Shaping a minibinder for ribosomal protein bL17

A surface crowded with lysine and arginine poses an awkward chemical problem. Its charges invite salt bridges but are already well solvated, while its nonpolar patches lie scattered among long, flexible side chains. The site considered here, on the bacterial large ribosomal subunit protein bL17, spreads this mixture across strands, helices and loops.

The target sequence: MAKYRKLGKTSDQRKALLRNQVTALLYKGKIVTTEARAKEVKKIAEGIIAKAVKEKDNFEEVTVKAKVAKKTADGKRVKEVVDGKKKTVYEEVDKTIKKDLPSRLHARREILKVLYPVVENNGKKSETKKVDLIDKLFTEIAPKYADRQGGYTRIIKVGPRKGDGAMEVVLELV

The starting minibinder, 71 residues long: QDFMGEYENVLLEYLKYLAKDEEEYEYLKKALKEMEEEKYVDLVEEYENDPFMAAEIFKDAVMEEKRRAEQ

A model of the two together, with the target as the first chain:
């Protein structure tokens, strides 16, 4: 009994695999996996895309005051000497931000329960940055499907996988 | 009075939503209030029009530091 489940992974390991694959699908636009896995990932991913399509525009732009560093014309921080120490000069500016309405914020939280953080570098460790995949979902992915009611992904059969012979497929965003 | 402005209030709203419970929220709120001014401004400037991302980055950093300190 326990041996069979380890060959198919534990419940926690299976959940982590599905989350990784959903994350990869949304980030890269396609993944290669088994047909059985693709069907599970498709269900989860389409649920997430549907939430994003529904909520993508449920924000308002607001202007708020924010403290920022004063900048020179070439974009460098202005410094002045105070008590013998160089200190950045700060100023209060108006910033226009997107503020989520409650339903969009709720959707973000639900999606966060599934997606893992994504980190990019451009081949350099010093340029590693965190990707806002949820914003990408709202602003890049979801708008493509605004007039579509489901069917956001497709499964393309490739053939039996080397090793165990499981049907290998490509799962991709439509 | 304890907040540095309207942008900080937006961050606190998001931190309250992101926190798993009230205890974590109060920890994050205290951490934000005690944050070095230059580091705070770095955070705001990097995620200038996306305060949700700023709050998420802040929460992740603070909670990782807490975890490391507790080892």
């Amino acid at each position: 009994m326990a041996k069979y489940r380890k060959l198919g992974k534990t419940s926690d390991q299976r959940k982590a695999l599905l989350r990784n694959q959903v994350t990869a699908l949304l980030y890269k636009g396609k993944i290669v996996t088994t047909e059985a896995r693709a069907k599970e990932v498709k269900k989860i991913a389409e649920g997430i895309i549907a939430k994003a399509v529904k909520e993508k525009d449920n924000f308002e732009e607001v202007t708020v005051k924010a403290k920022v560093a004063k900048k020179t014309a070439d974009g460098k921080r202005v410094k002045e000497v105070v008590d013998g120490k160089k200190k950045t000069v700060y100023e209060e500016v108006d910033k226009t931000i997107k503020k989520d309405l409650p339903s969009r914020l709720h959707a973000r939280r639900e999606i966060l329960k599934v997606l893992y953080p994504v980190v990019e570098n451009n081949g350099k460790k010093s340029e590693t940055k965190k990707v806002d995949l949820i914003d990408k979902l709202f602003t890049e992915i979801a708008p493509k499907y605004a007039d579509r009611q489901g069917g956001y992904t497709r499964i393309i059969k490739v053939g039996p996988r080397k090793g165990d012979g499981a049907m290998e497929v490509v799962l991709e965003l439509v | 009075q304890d907040f540095m402005g309207e942008y900080e209030n937006v961050l606190l709203e998001y931190l309250k939503y992101l926190a798993k419970d009230e205890e974590e929220y109060e920890y994050l709120k205290k951490a934000l209030k005690e944050m070095e001014e230059e580091k705070y401004v770095d955070l705001v400037e990097e995620y200038e029009n996306d305060p949700f991302m700023a709050a998420e980055i802040f929460k992740d950093a603070v909670m990782e530091e807490k975890r490391r300190a507790e080892q």

All structures and effects on binding here are a prediction model's presumably reasonable estimates, and none is measured. Each candidate mutates the best binder so far, called the incumbent, and is compared with it.

The first candidate is p.Met53Phe, in binder helix 4, where methionine rests against target Lys130 and Asp132. Grafting it onto the incumbent is predicted to improve its grip. Phenylalanine keeps both neighbours and adds target Val131, so the broad ring probably covers this loop better. Salt bridges also appear from binder Glu46 and Asp50 to target Lys129 and Arg108, respectively. The mutation is carried forward.

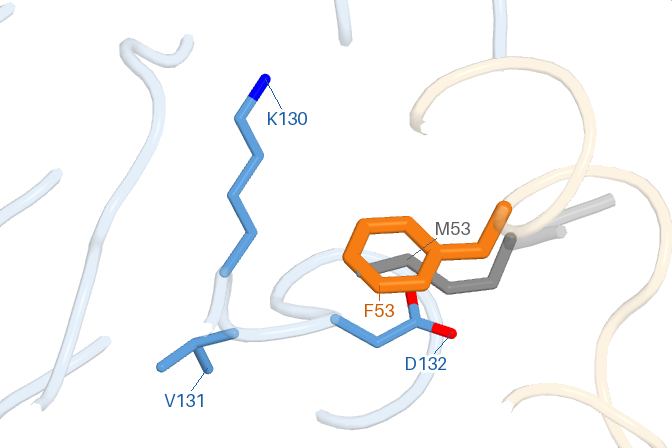
The p.Met53Phe site, with the old side chain in gray, the new one in orange, and target Lys130, Val131 and Asp132 in blue. Only one of the repeated predictions is pictured each time, with dashes for its possible hydrogen bonds; only those that persist from model to model count as bonds in the text.

Next comes p.Tyr17Lys + p.Asp60Arg. Tyr17, in binder helix 1, lies against target Leu105 and Arg109, while Asp60, in helix 4, grazes target Lys130. Judged against the incumbent, this candidate's predicted hold is far firmer. Lys17 keeps the Leu105 contact, and its backbone hydrogen-bonds to Arg109; Arg60 reaches target Pro117. Binder Tyr14 gains packing with target Asp100, while binder Phe52 loses target Leu112. Either mutation could be responsible, and both enter the incumbent.

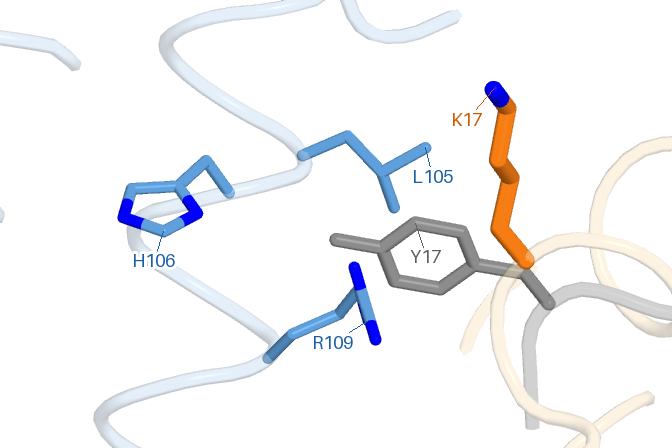
The p.Tyr17Lys site with target Leu105, His106 and Arg109.

The mutation p.Lys17Glu reverses the charge of the lysine that touches target Leu105 and bonds through its backbone to Arg109. If the binder undergoes this change, the complex is expected to form less readily. Yet glutamate keeps both interactions and adds packing against Arg109, and binder Phe52 regains target Leu112. These contacts do not explain the loss, a reminder that an acid near an arginine need not help. Lys17 stays.

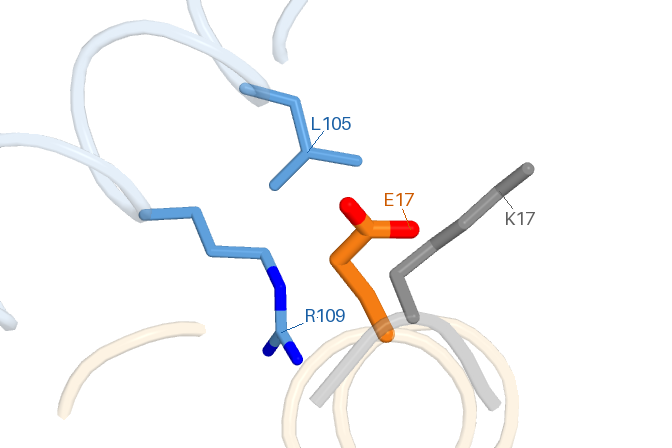
The p.Lys17Glu site with target Leu105 and Arg109.

In a binder loop, p.Glu48Gly removes a side chain that lies along target Lys95 and forms a salt bridge with it. The computed verdict: probable improvement. Glycine only brushes target Lys95 and Ile97, but binder Tyr7 now contacts Lys95, and binder Tyr47 settles against target Lys130 and hydrogen-bonds to its backbone. Extra room or backbone freedom may let the tyrosines seat better. Gly48 joins the incumbent.

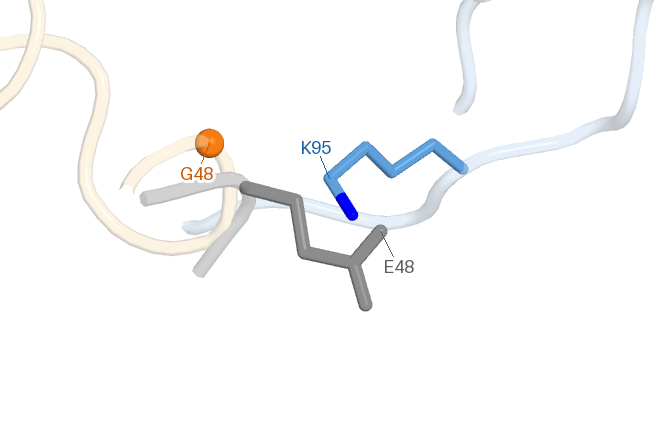
The p.Glu48Gly site with target Lys95.

In binder helix 3, p.Asp42Trp replaces an acid paired with target Arg77. With the incumbent as the baseline, predicted affinity stays about level. Tryptophan finds no lasting partner, while a salt bridge appears between binder Glu46 and target Lys129. The Arg77 pairing may be dispensable because binder Glu38 and Glu45 also engage that arginine. Asp42 is retained.

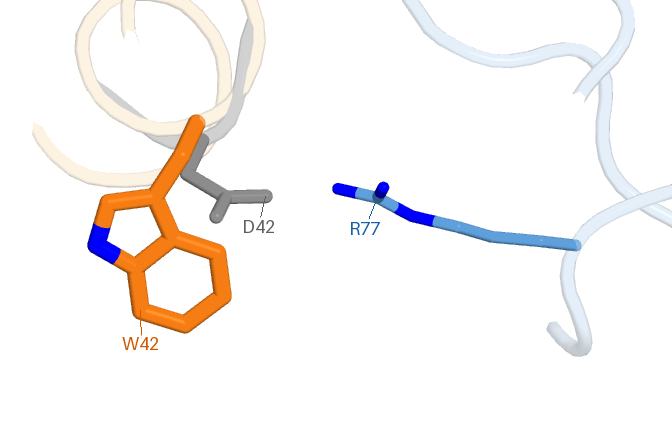
The p.Asp42Trp site with target Arg77.

The mutation p.Val10Ile enlarges a helix 1 residue that sits against target Ile97. Adding it to the incumbent leaves the modelled grip essentially unchanged. Isoleucine makes the same contact, while binder Tyr7 loses its own with Ile97, so the extra carbon may merely redistribute packing. Val10 remains.

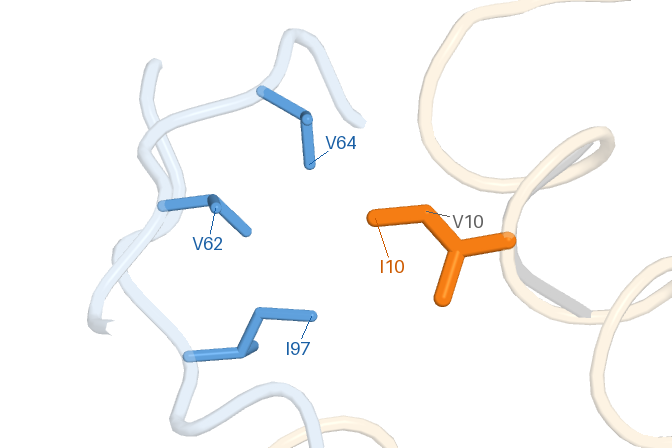
The p.Val10Ile site with target Val62, Val64 and Ile97.

With p.Glu38Tyr, an aromatic ring replaces another helix 3 partner of target Arg77. Against the incumbent, the predicted hold is neither firmer nor looser. Tyrosine gives up the salt bridge and only skims target Tyr90, again suggesting that Arg77 can spare one acid. The incumbent stands.

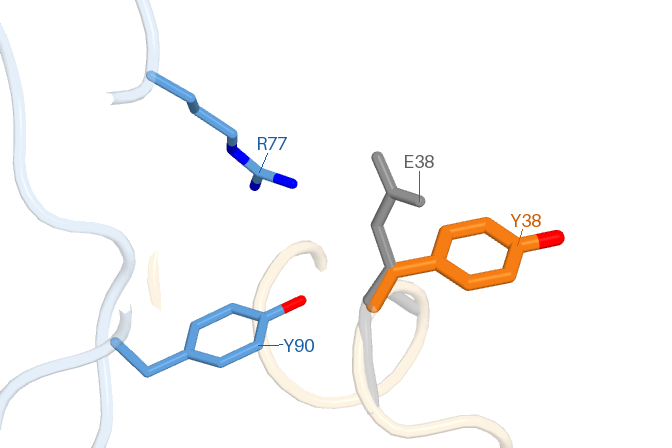
The p.Glu38Tyr site with target Arg77 and Tyr90.

The mutation p.Glu13Gln neutralizes the helix 1 acid that pairs with target Lys99. With this change, the complex is expected to form about as readily. Glutamine hydrogen-bonds to the same lysine, so a neutral polar contact appears sufficient. Glu13 is kept.

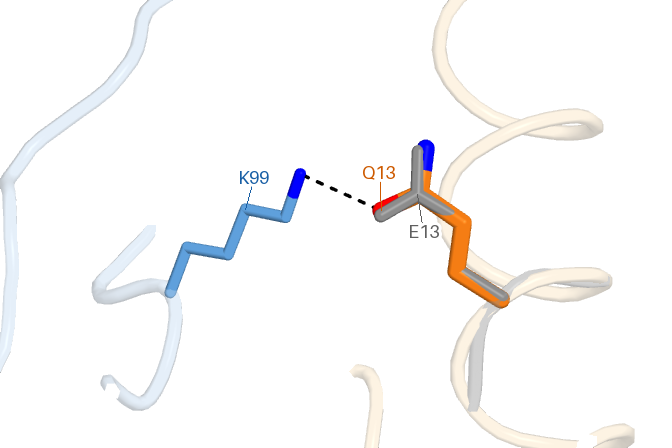
The p.Glu13Gln site with target Lys99.

In helix 3, p.Glu37Ile replaces a glutamate that lies against target Lys67 and Tyr90 and forms a salt bridge with the lysine. The prediction: probably a wash. Isoleucine touches both residues without the charge, and binder Asp50 loses its packing with target Asp132. Nonpolar contact may make up for the missing ion pair. The mutation is not adopted.

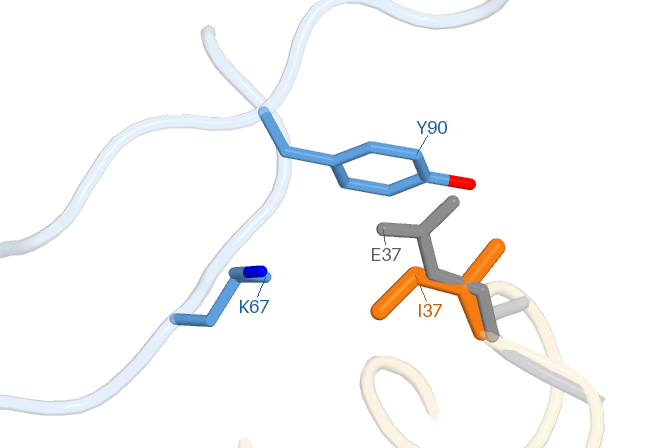
The p.Glu37Ile site with target Lys67 and Tyr90.

The mutation p.Ile57Gln puts a polar group where binder helix 4 leans on target Lys130. Relative to the incumbent, computed affinity stays near baseline. Glutamine hardly reaches Lys130, binder Tyr47 loses its packing and hydrogen bond there, and binder Asp50 slips off target Asp132. These contacts seem to contribute little. Ile57 stays.

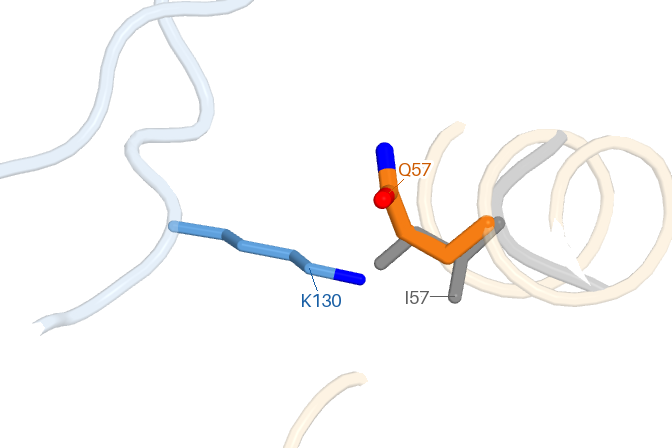
The p.Ile57Gln site with target Lys130.

Near the binder's amino terminus, p.Met4Phe alters a loop residue with no persistent target contact. Grafting it onto the incumbent leaves the predicted grip much as it was. Phenylalanine finds no partner either, and added hydrophobic surface presumably helps only if it can be buried. Met4 remains.

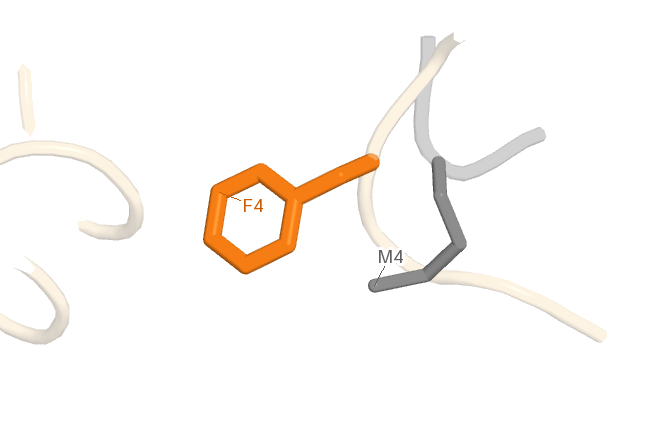
The p.Met4Phe site, with no target residue close enough to draw.

The mutation p.Arg60Glu reverses a helix 4 charge that now sits at the fringe of target Leu112 and Pro117. Judged against the incumbent, the modelled hold is about equally firm. Glutamate makes no stable contact. This tolerance suggests that Lys17 mattered more in the earlier double mutation, although p.Tyr17Lys is not tested alone. Arg60 is retained.

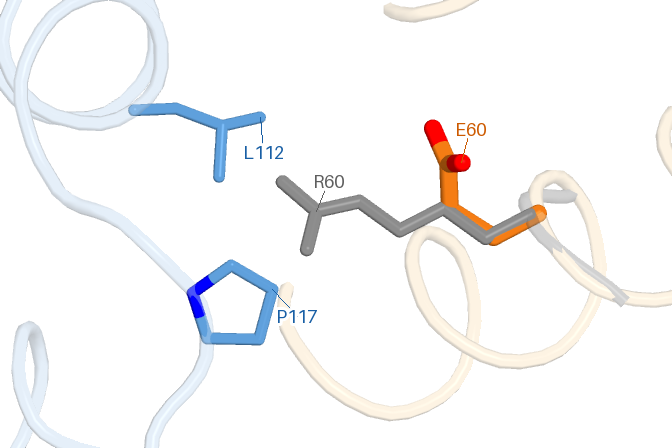
The p.Arg60Glu site with target Leu112 and Pro117.

Both mutations in p.Phe52Ser + p.Ile57Phe fall in helix 4. In the incumbent, Phe52 nestles among target Leu105, Arg108, Arg109 and Leu112, and Ile57 touches target Lys130. If the binder undergoes both, the complex is expected to form far less readily. Ser52 touches and hydrogen-bonds to Arg108 alone, Phe57 keeps the Lys130 contact, and binder Asp50 loses its packing with target Asp132. The likeliest cause is removal of a ring that covers leucines and the aliphatic stems of arginines, though the two mutations are not separated. Neither is kept.

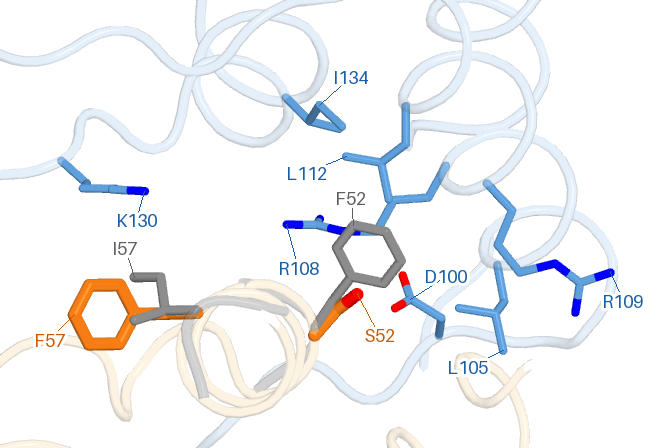
The p.Phe52Ser + p.Ile57Phe sites with target residues including Leu105, Arg108, Arg109, Leu112 and Lys130.

The candidate p.Glu13Gln + p.Glu45Asp revisits the partner of target Lys99 and shortens a helix 3 acid. That acid, Glu45, touches target Val68, hydrogen-bonds to the Ala69 backbone and pairs with Lys71 and Arg77. The computed verdict: probably no difference. Gln13 hydrogen-bonds to Lys99, and Asp45 keeps only the salt bridges. Binder Val41 loses target Ala69, while binder Glu38 gains a salt bridge to target Lys79 and a hydrogen bond to Thr88. Gains and losses may balance, and the incumbent stands.

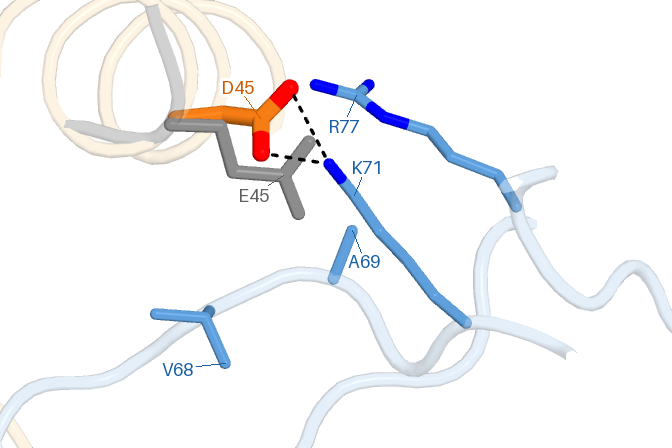
The p.Glu45Asp site with target Val68, Ala69, Lys71 and Arg77.

In p.Leu18Ile + p.Val44Trp, both original residues make only glancing contacts: Leu18 of helix 1 with target Arg109 and Leu112, and Val44 of helix 3 with target Ala66, Lys67, Val68 and Lys95. With the incumbent as the baseline, the pair lowers predicted affinity. Ile18 just brushes Arg109, while Trp44 presses against target Ala66, Lys95 and Ile97. Binder Tyr7 loses Ala66 and Lys95, binder Val41 loses target Ala69, and binder Asp50 approaches the like charge of target Asp100. The bulky indole may displace useful packing, but Ile18 could share the blame. Both are set aside.

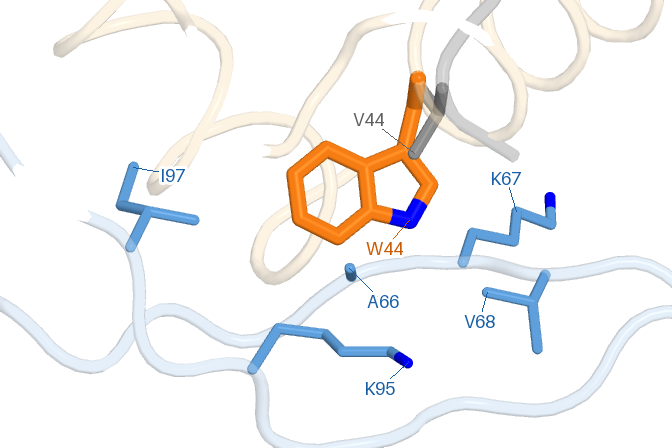
The p.Val44Trp site with target Ala66, Lys67, Val68, Lys95 and Ile97.

In helix 1, p.Glu6Phe replaces a residue that lies along target Val64 and Lys65 and hydrogen-bonds to the Lys65 backbone. Introducing it leaves the incumbent's predicted grip about the same. Phenylalanine touches only Lys65, and binder Asp50 loses its packing with target Asp132. Binder Gly5 gains a backbone hydrogen bond to the Lys65 backbone, which may compensate at this strand. Glu6 stays.

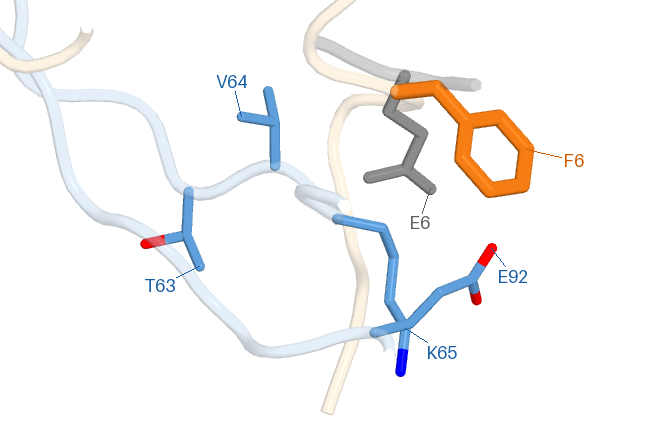
The p.Glu6Phe site with target Thr63, Val64, Lys65 and Glu92.

The best design of the series is therefore p.Tyr17Lys + p.Glu48Gly + p.Met53Phe + p.Asp60Arg. It is predicted to bind far better than the start, and its interface is modelled with confidence.

Its sequence: QDFMGEYENVLLEYLKKLAKDEEEYEYLKKALKEMEEEKYVDLVEEYGNDPFFAAEIFKRAVMEEKRRAEQ

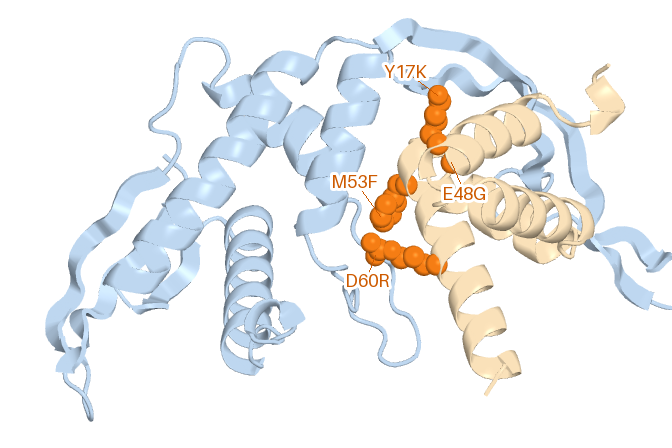
The final complex, with the target in pale blue, the binder in pale orange and the side chains that differ from the start as orange spheres.

The predictions favor a binder that packs across the target's strands, helices and loops together. Binder Tyr7, Val10, Val41 and Pro51 cover the strands, with Tyr7 also bonding backbone to backbone with target Lys65. Binder Tyr14 and Phe52 meet the helix around target Leu105, and a large nonpolar ring at position 52 looks especially valuable, although that evidence comes from a double mutation. Single mutations favor phenylalanine over methionine at binder position 53, glycine over glutamate at 48, and lysine over glutamate at 17.

Despite the target's many positive charges, the acids at binder positions 13, 37, 38 and 42 are individually replaceable in the models, and position 60 accepts either charge. What the predictions disfavor is an acid at 17 and, less certainly, a small polar residue at 52 or a bulky one at 44 that crowds its neighbours off the target.